Nanobody variants against a bacterial endoribonuclease L-PSP

The site on this bacterial endoribonuclease L-PSP posed a problem of mixed chemistry. Its helices and loops placed acidic and basic side chains close together, with nonpolar ones scattered among them. Covering such a surface displaces water from charged groups, which then need other partners.

Target sequence: MRPVRLHAPDAPAPKGFYSPAVRIGNLIFTAGQLPLDPKTGECLRGSVEEQTDLVIRNIKALLETNGSSLEHVVKSTIFIRSTDQWDAVNKVYSRYFENTTPPARGIYCGLDINYGLDIEMEVVAAIAEPEE

Starting nanobody (VHH) sequence: QLQLQESGPGLVKPSETLSLTCTVSGGSVSGSYEDWGWIRQPPGKGLEWIGHIAFSGITFYNPSLENRVTISVDTSKNQFSLKLSSVTAADTAVYYCARVNYMTREFDHRGQGTLVTVSS

Here is the predicted structure of the unmutated complex.
């Protein structure tokens, strides 16, 4: 079984040696997502709440383009700059997942995030089953 | 074309709650990258940001107002709303609803505005 590189048509092309997301079997693995404008790649330097909101919107869009959704996320991995941001990040995250089977989750604190941003997040999600 | 229309009482008594509704046509309040918000212009002053709401229901408020303001969305009516509690004469302003750019907090499609006067 081979991994398949997935499309991210509404995001800037990757500038590194990585795929935006990869599928193997019925699972999608996303690259780490940053709070970037999906059209321009510009960093959102707002509050950590605003950054978390944009990161999850970008994950949602990536999954939906590839036959999945936030409801199909099985694992969330979240990286934040400081433990004092935990409650703010958790508040926004919980709003997105409150009506789902909550994913397995890891939140890791005390990190330098690229571009001096406050949060980076990645997920593993299942492909949505066809309605039949 | 996207159009926004404010509605609500033009006169509110001190200590009461100011309540406005924005009706959206030519678009949807529930798009994944659609944020909606309120600004106001007191007489003789510049525009003041009140707050905005993300499609998820998460709200972002001006810190000077956050204890008195509630912004909400009614997707069934394609509307969003503003409530500002405990008003005083300082809250007299022209109130605008608008679509919000989540990157810049700029308001790029505003309604015509509605004057709300706080007076006894």
């Amino acid at each position: 079984m081979r991994p398949v590189r997935l499309h991210a048509p509404d995001a800037p092309a990757p500038k590194g040696f990585y795929s935006p997301a990869v599928r193997i079997g019925n699972l999608i693995f996303t690259a780490g997502q940053l709070p970037l404008d999906p059209k321009t790649g510009e960093c959102l330097r707002g509050s950590v709440e605003e950054q978390t909101d944009l990161v999850i919107r970008n994950i949602k869009a990536l999954l939906e383009t590839n036959g999945s959704s936030l409801e199909h996320v099985v694992k969330s991995t979240i990286f934040i700059r400081s433990t004092d941001q935990w409650d703010a990040v958790n508040k926004v995250y919980s709003r997105y997942f409150e009506n789902t089977t909550p994913p397995a989750r890891g939140i890791y604190c005390g990190l330098d995030i690229n571009y001096g941003l406050d949060i980076e997040m990645e997920v593993v999600a299942a492909i949505a089953e066809p309605e039949e | 074309q996207l159009q926004l229309q404010e509605s609500g009482p033009g006169l509110v008594k001190p200590s009461e709650t100011l309540s406005l509704t924005c009706t959206v046509s030519g678009g949807s309040v529930s798009g994944s990258y659609e944020d909606w918000g309120w600004i106001r212009q007191p007489p003789g002053k510049g525009l003041e940001w009140i707050g905005h709401i993300a499609f998820s229901g998460i709200t972002f408020y001006n810190p000077s107002l956050e204890n008195r303001v509630t912004i909400s969305v009614d997707t069934s009516k394609n509307q969003f709303s503003l409530k500002l509690s405990s008003v005083t004469a300082a809250d007299t302003a022209v109130y605008y609803c608008a679509r919000v750019n989540y990157m810049t907090r700029e308001f790029d499609h505003r309604g015509q505005g509605t004057l709300v006067t706080v007076s006894s």

All structures and binding outcomes here came from computation, not measurement. Residues were numbered sequentially along each chain, without an antibody numbering scheme. Each step mutated the binder and was compared with the parent sequence, the best design up to that point.

Step 1. G57E/Y102R, in CDR2 and CDR3, ranked lower than the starting sequence. Both mutations added charge, but neither design could be placed reliably on the target, so no contact explained the decline.

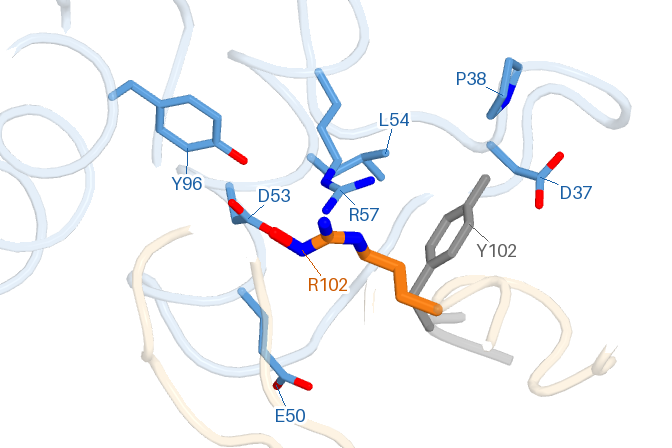
Y102R near target D37, P38 and L54, with the old side chain gray, the new one orange and target residues blue. Only one of the repeated predictions is pictured each time, with dashes for its possible hydrogen bonds; the discussion ignores those that don't recur across predictions.

Step 2. S32I/Y33Q/S56G was predicted to bind worse. CDR1 gained a branched hydrocarbon and lost an aromatic ring, while CDR2 lost a hydroxyl. The binding geometry remained uncertain.

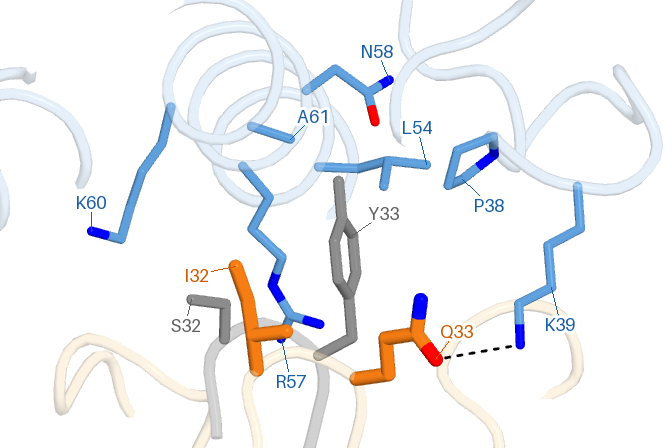
Y33Q and S32I beside target L54, R57, N58, K60 and A61.

Step 3. S32W/D35Y was computed to be unfavorable. It put two bulky aromatics into CDR1 and removed a negative charge, again without a dependable model of the complex.

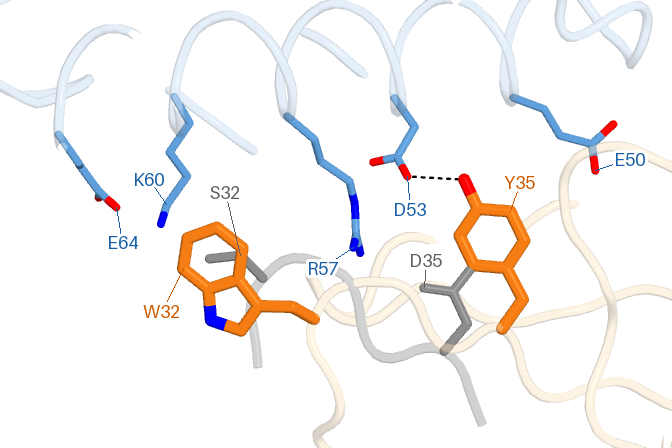
S32W and D35Y with target E50, D53, R57 and K60.

Step 4. Y33N/I58A ranked lower, leaving the starting sequence as parent. Both CDR1 and CDR2 gave up nonpolar surface, though the binder's placement was too uncertain to link that to the result.

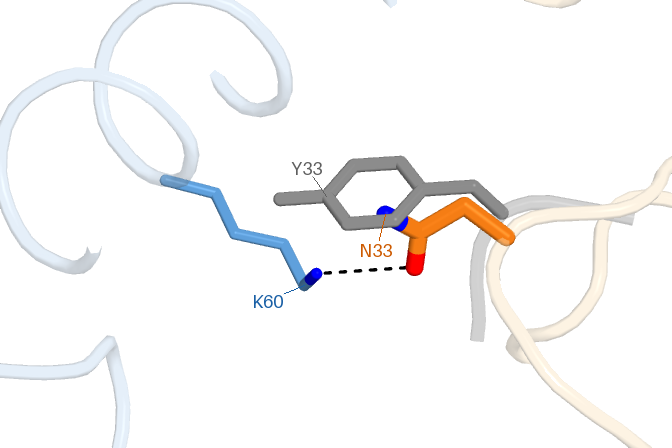
Y33N near target K60, with the old binder overlaid on the new pose.

Step 5. S32I/S56A was predicted to bind far better and became the parent sequence. A defined interface emerged. In CDR1, I32 lay against target R57, K60 and A61, with a backbone hydrogen bond to R57. In CDR2, A56 met target Y96 and made a backbone hydrogen bond to target R95. Isoleucine plausibly suited the hydrocarbon stems of arginine and lysine, but the effects of the two mutations were not separated.

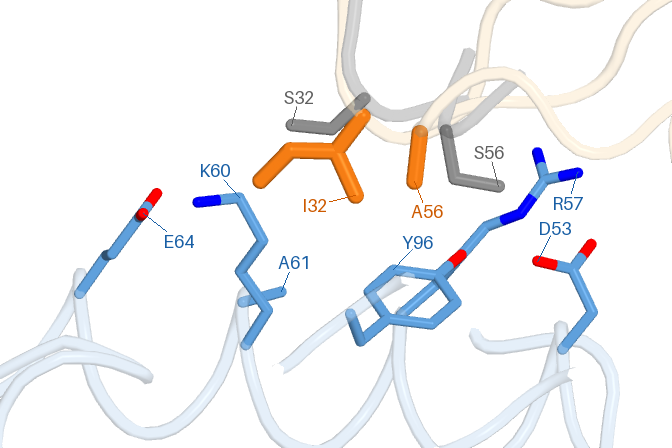
S32I and S56A among target R57, K60, A61 and Y96.

Step 6. A56G/Y102I ranked about level with the parent and was not kept. Binder Y102 had hydrogen-bonded to target D37 and rested on P38 and L54, whereas I102 only grazed that region. Binder G56 likewise made little contact with target R95 and Y96. The contacts did not explain why these losses were tolerated.

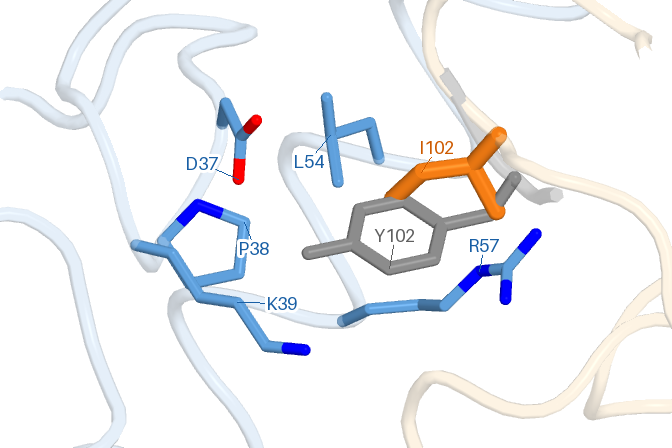
Y102I beside target D37, P38, L54 and R57.

Step 7. I32T/Y102P was computed to be strongly unfavorable. Binder T32 kept its contacts with target R57 and hydrogen-bonded to K60, but no longer covered A61. Binder P102 leaned on target R57 and lacked the tyrosine's bond to D37, while neighboring M103 shifted from target E42 to L54. Lost nonpolar contact or a proline-constrained CDR3 could have been responsible.

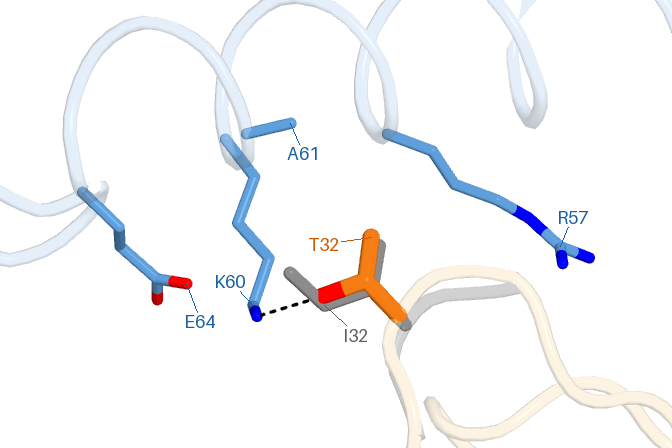
I32T with target R57, K60, A61 and E64.

Step 8. I32D/M103L ranked far lower. In the parent, I32 had covered target R57, K60 and A61, and M103 had lain against target D37, E42 and L44. The variant could not be positioned with confidence, so there was no sign that aspartate profited from the nearby positive charges.

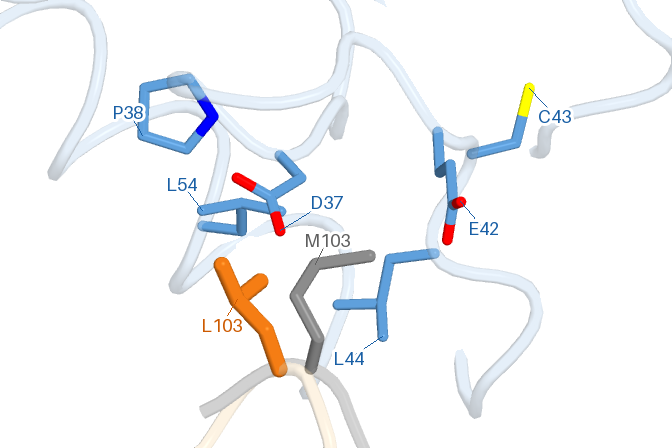
M103L near target D37, E42, C43 and L44.

Step 9. A54S/A56G/Y102I ranked higher and was carried forward. In CDR2, A54 had only brushed target D53 and R57, whereas S54 hydrogen-bonded to D53. Binder G56 made backbone hydrogen bonds to target R95 and Y96, although I58 lost its packing against that tyrosine and I102 made only light contact. This variant differed from step 6 by A54S alone, so the gain in this background belonged to the serine, probably through its hydroxyl pairing with the carboxylate.

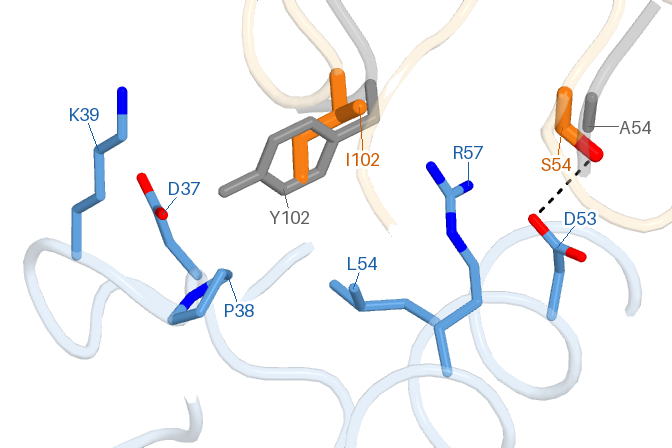
Y102I and A54S with target D37, P38, D53, L54 and R57.

Step 10. Y33N/I102V was predicted to bind far worse, and the model lost its defined interface. Binder Y33 had contacted target P38, L54, R57 and A61 while hydrogen-bonding to N58 and the R57 backbone. Asparagine was probably too short to do the same, a likelier cause than trimming the lightly engaged binder I102.

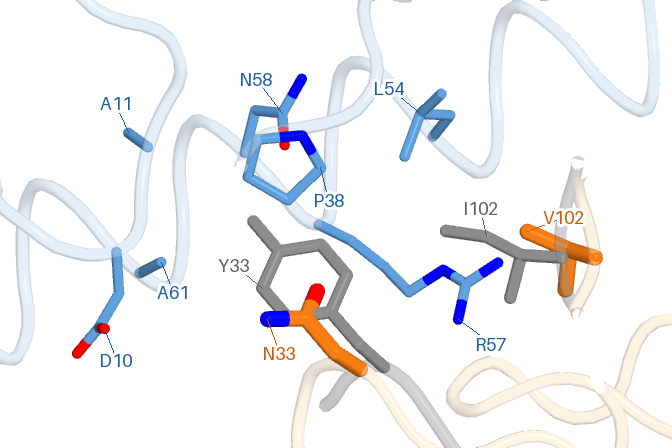
Y33N and I102V among target P38, L54, R57, N58 and A61.

Step 11. E34Y/G56D ranked far below the parent. Binder position 34 stayed marginal to the interface. Binder D56 formed a salt bridge with target K60 in place of glycine's backbone bonds to R95 and Y96. Despite some new contacts elsewhere, S54 lost its bond to target D53, and F55 came away from target R57 and Y96. The aspartate appeared to have displaced CDR2.

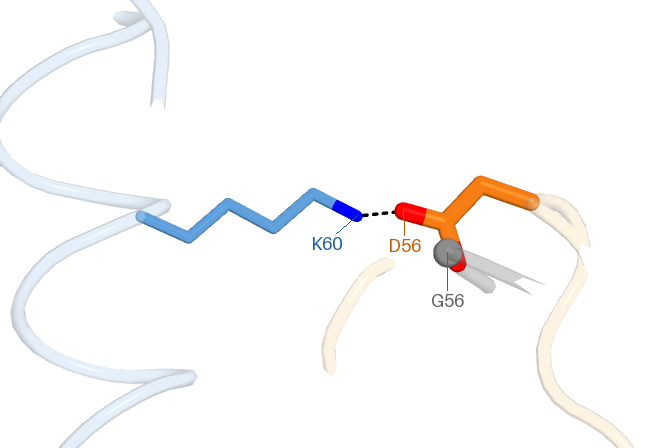
G56D near target K60, with the old binder overlaid on the new pose.

Step 12. Y33Q/I102L was computed to be highly unfavorable and gave no trustworthy binding geometry. Glutamine offered more reach than asparagine, but still no ring to lay against target P38, L54 and R57. Every replacement of binder Y33 had ranked lower, which implicated the tyrosine, although it was never mutated alone.

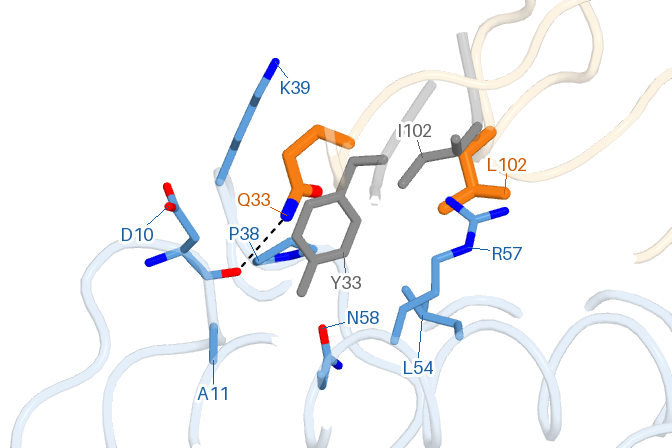
Y33Q and I102L beside target P38, L54, R57 and N58.

Step 13. I32M/M103W was predicted to bind much worse. Binder M32 kept the backbone bond to target R57 but stopped packing against it. Binder W103 retained target D37 and L44 but lost E42. Both replacements were hydrophobic, suggesting that shape mattered at one or both positions.

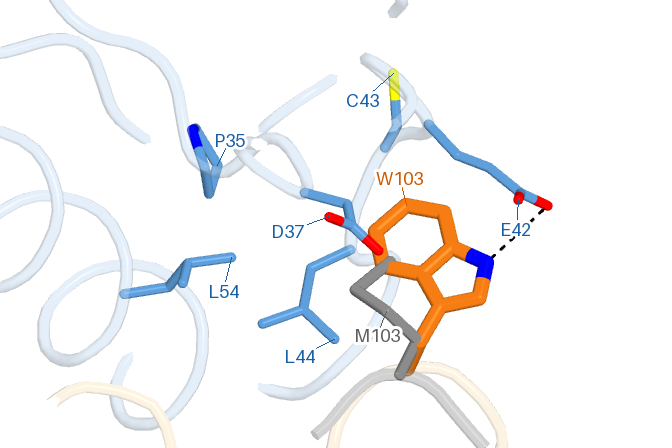
M103W with target D37, E42, C43 and L44.

Step 14. M103F/D108E, both in CDR3, was computed to be favorable and became the parent sequence. F103 kept methionine's contacts with target D37, E42 and L44 and added L36, C43 and L54. New packing also joined binder Y33, F60 and I102 to target N58, E49 and L44, respectively. Binder position 108 made no lasting contact before or after, so the fit of the phenyl ring among the leucines was the likelier explanation, though it was not tested alone.

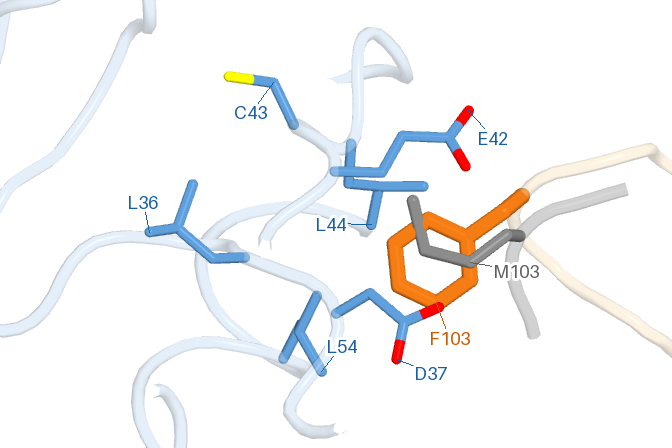
M103F among target L36, D37, E42, C43, L44 and L54.

Step 15. I32L/E34Y ranked lower. L32 reached the same target residues as isoleucine, and Y34, like glutamate, only skimmed target R57. The losses lay elsewhere, between binder I58 and target D53 and between binder F103 and target E42, perhaps reflecting a small shift of the whole binder.

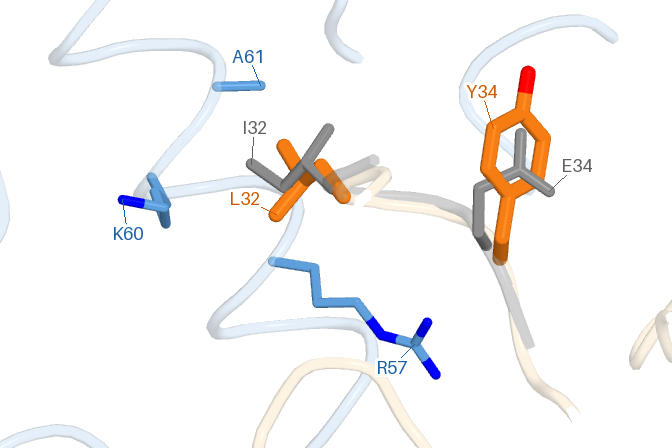
I32L and E34Y near target R57, K60 and A61.

Step 16. G57D/F60K, both in CDR2, was predicted to bind worse. Binder D57 formed a salt bridge with target R95, which glycine had scarcely reached, and binder K60 formed another with target E50. However, the F60 ring no longer covered target E49 and E50, and I58 lost contact with target R95. The ion pairs may not have repaid the lost packing and the cost of shedding water.

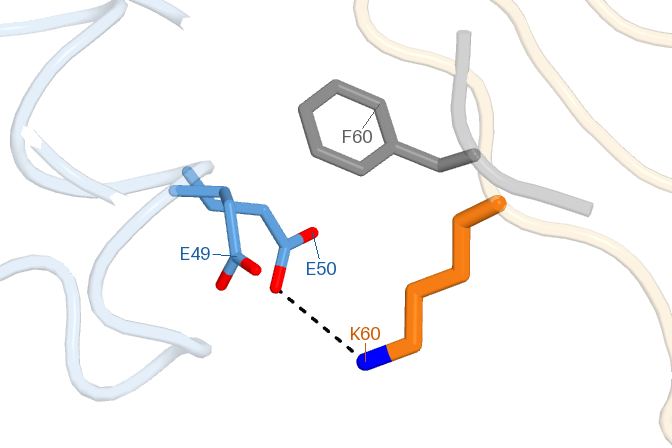
F60K beside target E49 and E50.

Step 17. G57E/F103M left the ranking essentially unchanged, and the parent was retained. E57 gained a salt bridge with target R95, while M103 gave up the ring's contacts with target L36, C43 and L54. Binder I102 moved from target L44 to L54. The gain and loss may have cancelled, or phenylalanine may have contributed less than step 14 suggested.

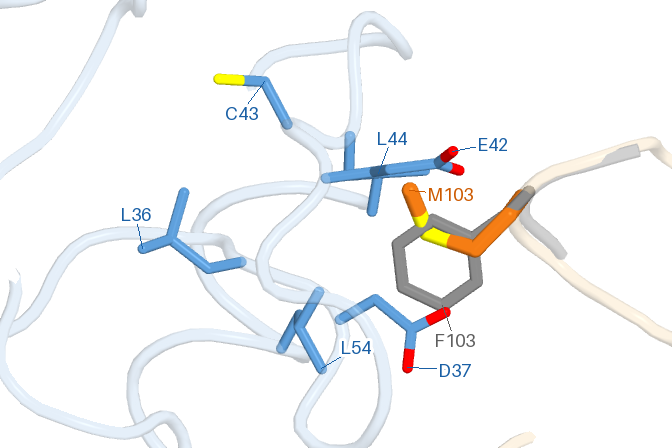
F103M with target L36, D37, E42, C43, L44 and L54.

Step 18. G57E/I58Y was computed to be unfavorable. This time E57 hardly engaged target R95. Y58 kept isoleucine's contacts with target V92 and R95 but exchanged D53 for K91, while binder F60 picked up target D53. The larger ring may have fitted less well and hindered the salt bridge.

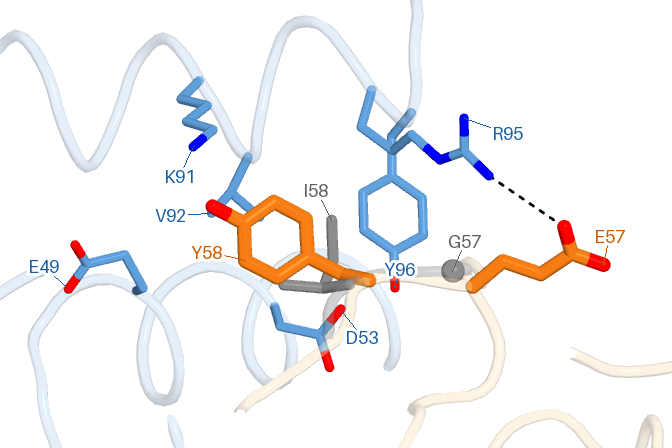
I58Y and G57E near target D53, K91, V92 and R95.

The best design overall came from step 14 and carried S32I/A54S/S56G/Y102I/M103F/D108E. It ranked far higher than the start, with a confidently predicted interface.

Final sequence: QLQLQESGPGLVKPSETLSLTCTVSGGSVSGIYEDWGWIRQPPGKGLEWIGHISFGGITFYNPSLENRVTISVDTSKNQFSLKLSSVTAADTAVYYCARVNIFTREFEHRGQGTLVTVSS

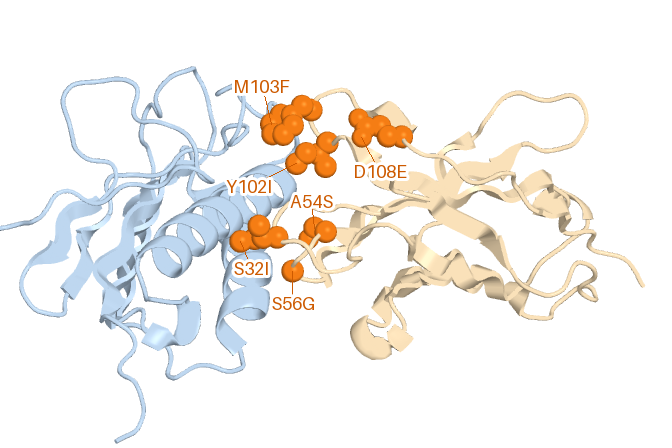
The final complex, with the target pale blue, the binder pale orange and side chains that differ from the start as orange spheres.

The predictions favored nonpolar contact across this charged surface, supported by a few well-placed polar groups. In CDR1, that meant branched I32 against target R57, K60 and A61, and aromatic Y33 packing beside it while hydrogen-bonding to target N58. In CDR2, it meant a small hydroxyl at 54 for target D53, glycine or alanine at 56 beside target Y96, and hydrophobic F55, I58 and F60 along the helices. In CDR3, F103 gave the broadest contact around target L36, L44 and L54, while position 102 accepted tyrosine or isoleucine. Binder D35 and R105 supplied salt bridges to target R57 and E50, respectively, although D35 also sat near the like charge of target D53.

The predictions disfavored variants that replaced binder I32 or Y33, or that introduced aspartate at 56, tyrosine at 58, proline at 102 or tryptophan at 103, though each was tested alongside other mutations. They also argued against trading existing packing for new salt bridges, which never raised the ranking.